# Editing a nanobody against an Actinomycetes VOC family protein

The target is a VOC family protein from Actinomycetes, or possibly one domain of it: MARLHDIVIDCARPAVTARFWAAALDGYAVAPYDDAELARLRALGIAGPEDDPTVLVEPRGVGPRLWCRLVPEPKRTRNRLHLDLVSPAPP

The starting binder is a nanobody (VHH): QVQLVESGGGLVQSGDSLRLSCTASGRTDYLRSMGWYRQAPGKRRELVADILDRYIAKYADSVKGRFTISRDNTKDTVYLQMNSLKPEDTAVYYCNAAKFRSSKEYWGKGTQVTVSS

A model of the two together, with the target as the first chain:
């Protein structure tokens, strides 16, 4: 039996979309960054969280994680939601 | 724990091409970035190329237009295609990887690339 593990949301501005969902969904928050991750982004030319091509929104408890992922151009015709499933780990 | 194993290094002539591979094994879920650093004798380890979130590639200025990084979306394998090699590219090339929301970086043992003139 599979369970929903991640939801991928394609968007034009991941940080903005992530804040929207964190506000809209009870028990969810934008996952905090640590210094090492911020340093890696800066080394790659990404100044900070506002420019991050992938922003994570996490549940405080049980629930799927939301990944807001940059798409280079506006989508016009298709859903921008992708679901990832995992099987339960074998005992 | 993630283990990184590089392959494809060797001795080549100036102007030749070489392709490096790095395969990650172990607990590889949510690797955010994989990439290549190099260290020549007497110099600091420097970024060569990195691929973030499977899509965003960055290169050192000295290799732009000559090197191409790619990642197999179905595997935890990153490649570095090195064209128009110069003696200045001689170094040990190290694979590097990091996961989302982790301060831990993973490093391979390195593979020697030697470019003779």

The site of interest on the target includes a helix carrying charged E37 and R40 beside nonpolar L41, A43 and L44. Strands supply D6, T54, L56, E58, R65, W67 and R69, while loops add I46, D52 and P53, among others. Numbering runs sequentially along each chain, without an antibody scheme, and CDR1 to CDR3 are the binder's three variable loops.

Every structure, gain and loss described here is computed rather than measured.

## Round 1

The predicted grip of the R32→Y + I56→H variant on the target loosens. CDR1 trades a positive charge for an aromatic ring, and CDR2 trades an aliphatic side chain for a polar ring. Neither this variant nor the starting design can be placed reliably on the target, so contacts cannot explain the loss. The starting design remains the running best.

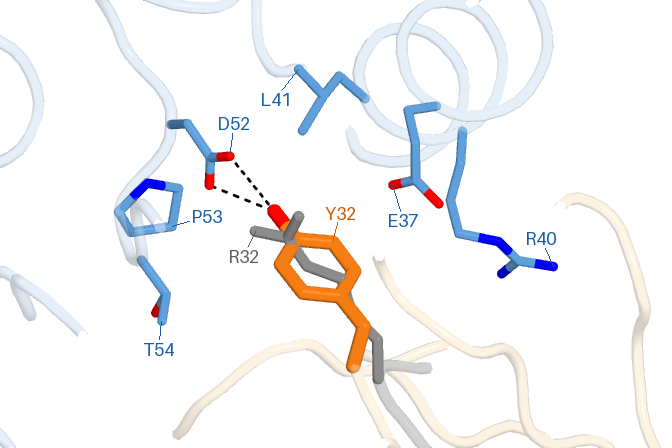
Binder edit R32→Y is shown with target E37, R40, D52 and T54, with the old side chain gray, the new one orange and target residues blue. Only one of the repeated predictions is pictured each time, with dashes for its possible hydrogen bonds; some don't hold up in repeat predictions, and the text doesn't count them.

## Round 2

I56→R + S102→F is evaluated for its effect on binding, and the computed call is unfavorable. A long cation replaces a hydrophobic residue in CDR2, and CDR3 gains a bulky ring. No dependable binding geometry emerges, and both edits are dropped.

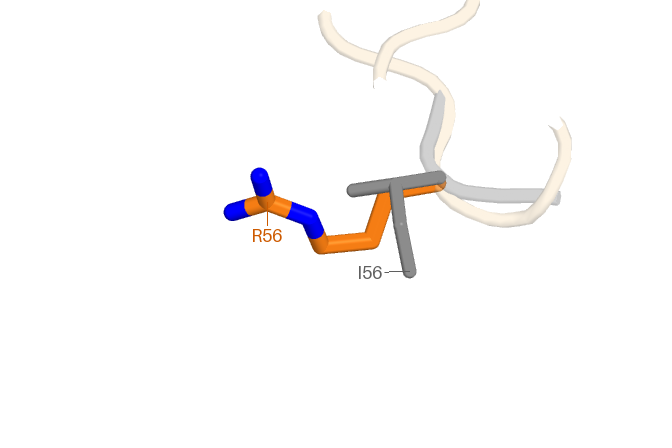
Binder edit I56→R is shown with the old binder laid onto the new pose and no target residue near enough to draw.

## Round 3

With D50→Y + D53→E + R101→G + S102→D on the binder, predicted affinity decreases relative to the running best. CDR2 loses one acid and lengthens another, while CDR3 becomes more negative and probably more flexible. The binder's placement stays uncertain, and nothing is kept.

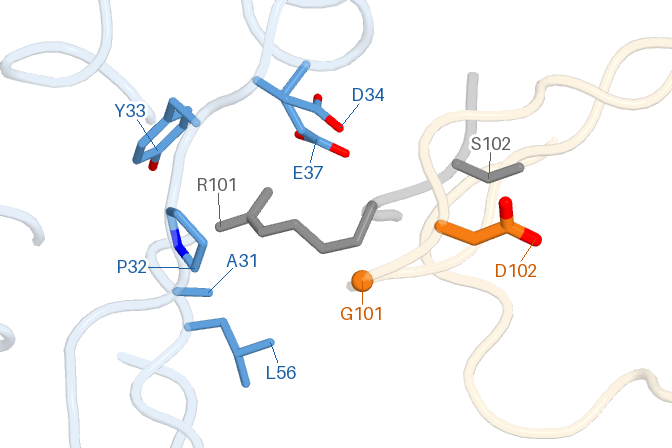
Binder edits R101→G + S102→D are shown with target P32, Y33, D34 and E37.

## Round 4

The modelled grip of the D50→E + L52→S + D53→T + I56→A variant loosens. All four edits fall in CDR2, and two shrink hydrophobic side chains. That may leave less surface to bury, though there is no trustworthy complex in which to check. The edits are discarded.

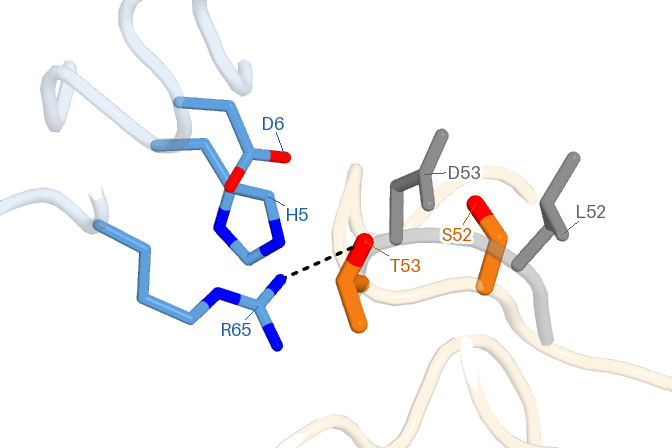
Binder edits D53→T + L52→S are shown with target H5, D6 and R65, with the old binder laid onto the new pose.

## Round 5

D53→N + R101→S + S103→N is assessed, and its predicted effect on binding is unfavorable. Two charged side chains become neutral, able to form hydrogen bonds but no longer salt bridges. Their partners, if any, are unknown, and the running best stands.

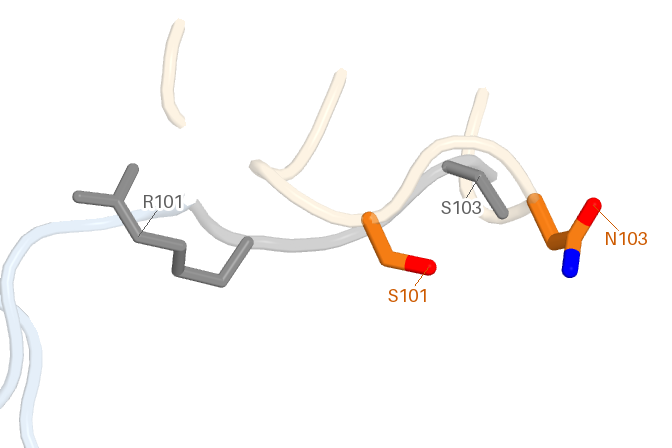
Binder edits R101→S + S103→N are shown with the old binder laid onto the new pose and no target residue within drawing range.

## Round 6

With Y30→L + S33→N + L52→Y + F100→W, computed affinity falls below that of the running best. Aromatic bulk leaves CDR1 and grows in the other two loops. The binder finds no convincing seat on the target, and the set is dropped.

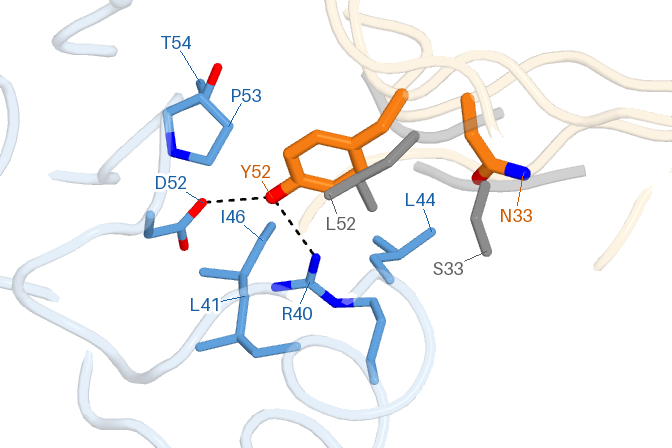
Binder edits L52→Y + S33→N are shown with target R40, L41, L44, I46 and P53.

## Round 7

The grip of the D50→S + A98→V + F100→W + S102→D variant is predicted to loosen. CDR2 gives up an acid, while CDR3 gains one along with larger hydrophobic side chains. The interface is too uncertain to supply a reason, and none of the edits carries forward.

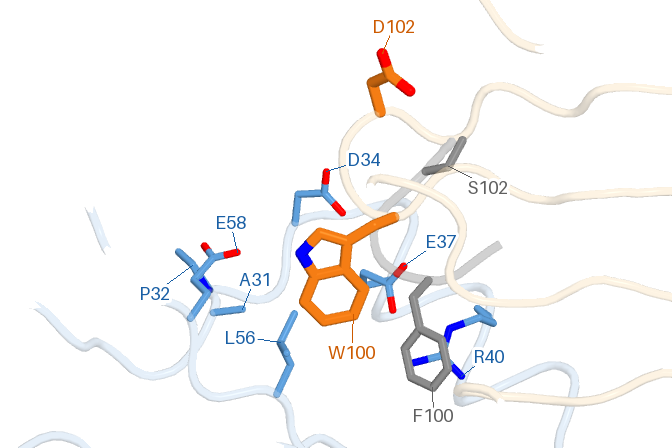
Binder edits F100→W + S102→D are shown with target A31, P32, D34, L56 and E58.

## Round 8

L52→I + A57→P + R101→G is evaluated, and the prediction for binding is unfavorable. These edits alter backbone preferences: isoleucine branches close to the main chain, proline restricts it and glycine frees it. Without a settled pose the cause stays open, and the starting design is retained.

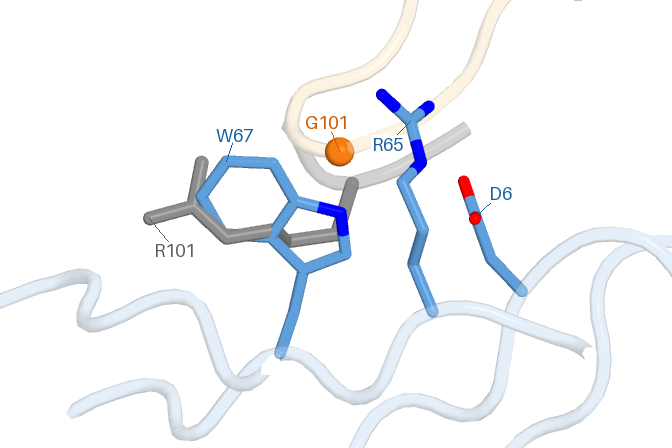
Binder edit R101→G is shown with target D6, R65 and W67, with the old binder laid onto the new pose.

## Round 9

With D50→G + K58→E + E105→W on the binder, expected affinity decreases. Two acids are removed and the charge at binder position 58 is reversed. No reliable contacts account for the result, and the edits are set aside.

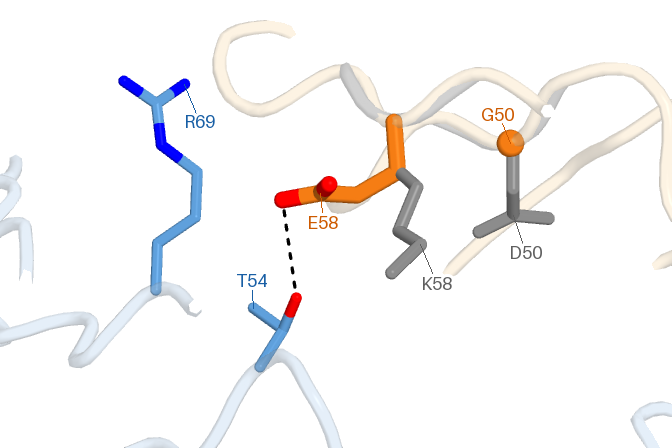
Binder edits K58→E + D50→G are shown with target T54 and R69, with the old binder laid onto the new pose.

## Round 10

The predicted grip of the Y30→F + S33→Y + A57→T + K99→G variant tightens. All four edits enter the running best, which now has a credible pose.

In CDR1, binder Y33 hydrogen-bonds to target E37 and lies against target E37, R40, L41 and L44. Tyrosine suits this mixed helix face, offering a hydroxyl for the acid and a ring for the leucines. Binder T57 only grazes target L44, binder G99 only grazes target E37, and binder F30 has no lasting contact. The new tyrosine is thus the likeliest contributor, although no variant isolates it.

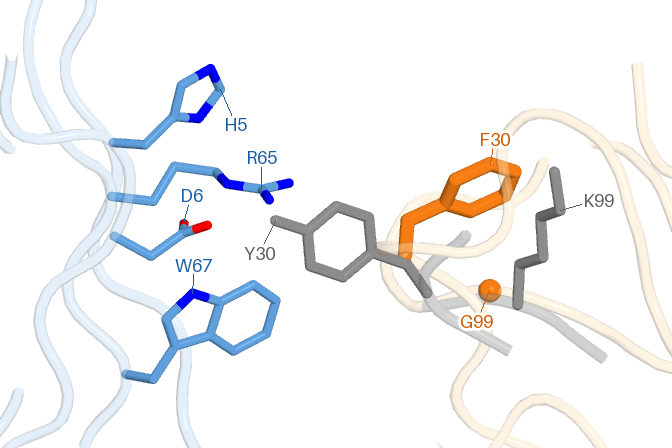
Binder edits Y30→F + K99→G are shown with target H5, D6, R65 and W67.

## Round 11

Y33→E + D50→S + F100→Y is evaluated for its effect on binding, and the computed call is strongly unfavorable. The defined pose disappears, and the round 10 design stays.

All three edits strike contact residues. Binder E33 would put an acid near target E37, where tyrosine offered a hydrogen bond and packing. Binder S50 cannot replace the salt bridge from D50 to target R40. Binder Y100 adds a hydroxyl to a ring that rested on target T54 and W67. Any of these could contribute to the loss.

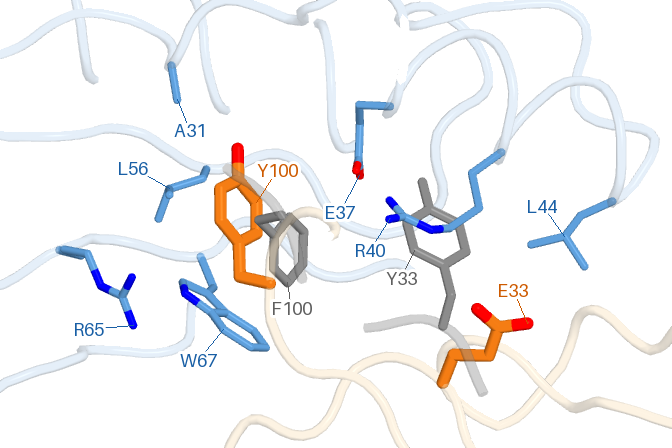
Binder edits Y33→E + F100→Y are shown with target E37, R40, L44, L56 and W67.

## Round 12

With D29→M + I56→Y + A98→Q on the binder, predicted affinity increases, and this variant becomes the running best.

In CDR3, binder A98 scarcely reached target R40, whereas the longer, polar Q98 hydrogen-bonds to it. In CDR2, Y56 keeps isoleucine's contacts with target I46 and P53 but loses L44. Binder D29 brushed target R65, and M29 has no stable partner. Elsewhere, binder S102 gains a hydrogen bond to target D34, while target R40 loses its hydrogen bond with binder N96 and its salt bridge with binder E105. With contacts both gained and lost, no single edit can take the credit.

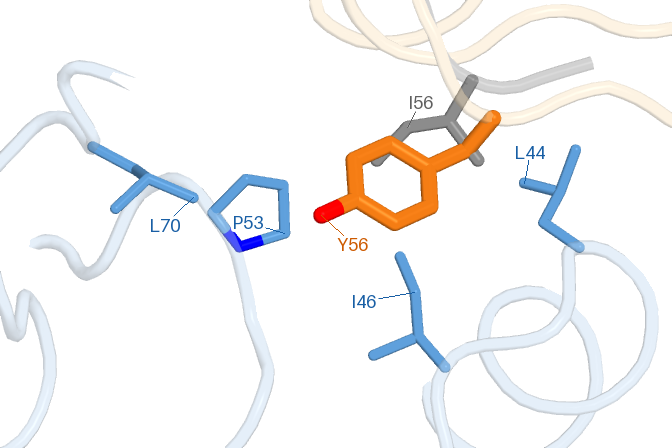
Binder edit I56→Y is shown with target L44, I46, P53 and L70.

## Round 13

The modelled grip of the M29→H + Y56→V variant loosens. Binder H29 makes only a glancing contact with target D84. Binder V56 sits against target L44 and I46, where tyrosine covered I46 and P53.

Binder D53 gains a hydrogen bond to target T54 and binder R101 meets target P32, but binder Y33 slips off target L41. These mixed changes do not clearly explain the loss. The round 12 design stands.

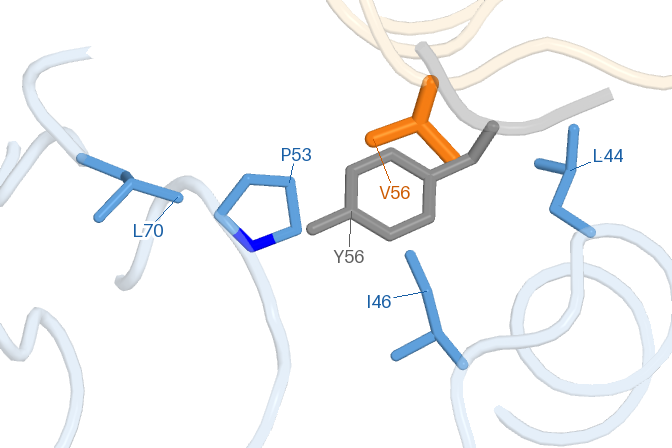
Binder edit Y56→V is shown with target L44, I46, P53 and L70.

## Round 14

Y33→T + F100→L is assessed, and its predicted effect on binding is strongly unfavorable. The binder no longer docks reliably, and both edits are dropped.

Threonine is probably too short to span the target helix from E37 to L44 as tyrosine does, and leucine lacks the flat face that phenylalanine offers target W67. Together with round 11, this suggests that at least one of the two aromatic residues anchors the complex. Both rounds change both positions, so they cannot tell us which.

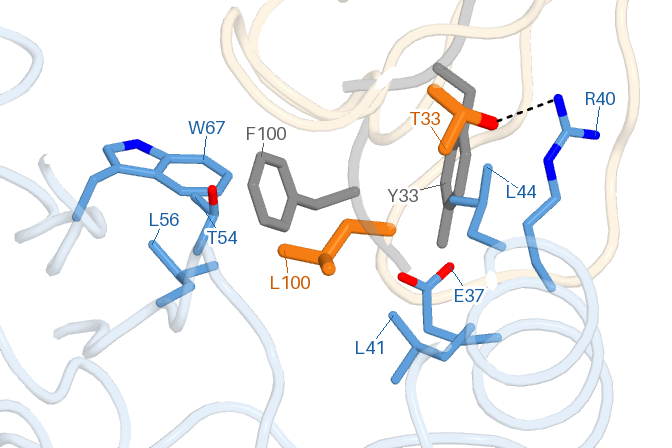
Binder edits Y33→T + F100→L are shown with target E37, R40, L44, T54 and W67.

## Round 15

With R27→K + I51→L + Y56→D + S102→Y, computed affinity falls far below that of the running best. The pose becomes uncertain, and nothing carries forward.

Binder D56 would bring a charge against nonpolar target I46 and P53, plausibly shedding water with no partner to compensate. Binder Y102 replaces the serine that hydrogen-bonded to target D34. The other edits are conservative, and binder R27 and I51 only skimmed target H5 and L44 respectively, but their effects cannot be excluded.

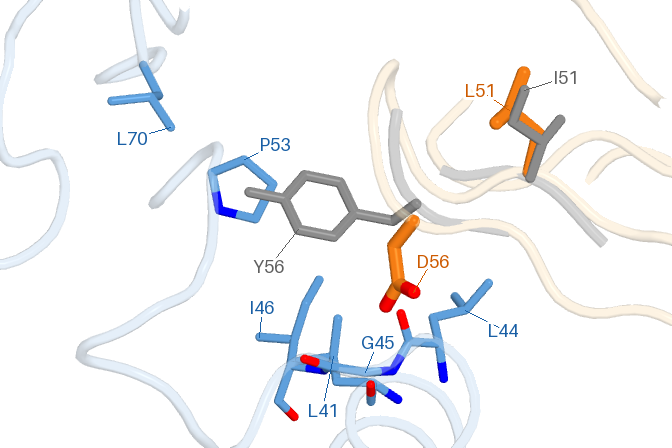
Binder edits Y56→D + I51→L are shown with target L41, L44, I46 and P53, with the variant laid onto the earlier design's pose.

## Round 16

The predicted grip of the Y56→V + K104→E variant tightens greatly, and both edits are kept. In CDR3, binder K104 had no persistent contact, whereas E104 forms a salt bridge with target R65. Binder V56 rests on target L44, leaving the I46 and P53 surface that tyrosine covered.

The pose also shifts. Binder F30 gains a backbone hydrogen bond to target D6 and packing against target T54, and binder R32 hydrogen-bonds to that same threonine. In exchange, binder Y33, D50 and F100 lose their packing with target L41, L44 and T54 respectively.

Because Y56→V was also part of the loss in round 13, the charge reversal is the more likely source of the gain. That remains an inference, since round 13 included M29→H and K104→E is never tried alone.

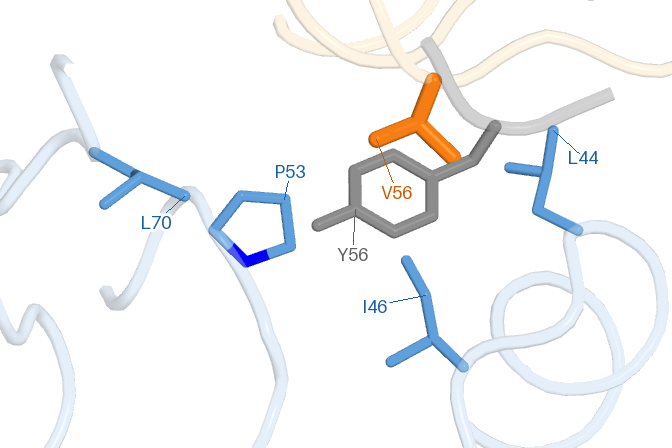
Binder edit Y56→V is shown with target L44, I46, P53 and L70.

## The final design

The round 16 variant is the best overall: QVQLVESGGGLVQSGDSLRLSCTASGRTMFLRYMGWYRQAPGKRRELVADILDRYVTKYADSVKGRFTISRDNTKDTVYLQMNSLKPEDTAVYYCNAQGFRSSEEYWGKGTQVTVSS

It carries D29→M + Y30→F + S33→Y + I56→V + A57→T + A98→Q + K99→G + K104→E. It is predicted to bind far better than the starting design, and its interface is modelled with confidence.

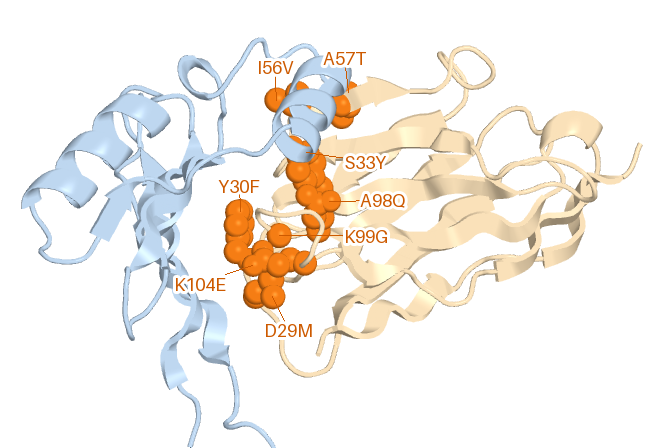
The whole final complex is shown with the target pale blue, the binder pale orange and the side chains that differ from the start as orange spheres.

## What this target wants from a binder

The predictions favor aromatic packing surrounded by complementary charges. Binder Y33 covers the target helix and hydrogen-bonds to target E37. Binder F100 lies against target A31, P32, Y33, L56 and W67, while binder F30 covers the strand surface around target V8, T54 and W67. Nonpolar binder L52 and V56 meet target L44.

The target's arginines are best met with acids and amides. In the final model, target R40 forms salt bridges with binder D50 and E105 and hydrogen bonds with binder N96 and Q98, so the links lost in round 12 are present again. Binder D53 pairs with target R69, and binder E104 with target R65. Conversely, binder R32 pairs with target E37 and D52, and binder R101 with target E58. Possible repulsions remain where binder R54 approaches target R69 and binder R101 approaches target R65.

The predictions disfavor replacing binder Y33 and F100 together, and they argue against removing the acid at binder position 50 or placing a charge at position 56. Since every round combines edits, these are inferences, but they point toward keeping the aromatic contacts, giving the nonpolar patch uncharged partners and placing acids where a target arginine can reach them.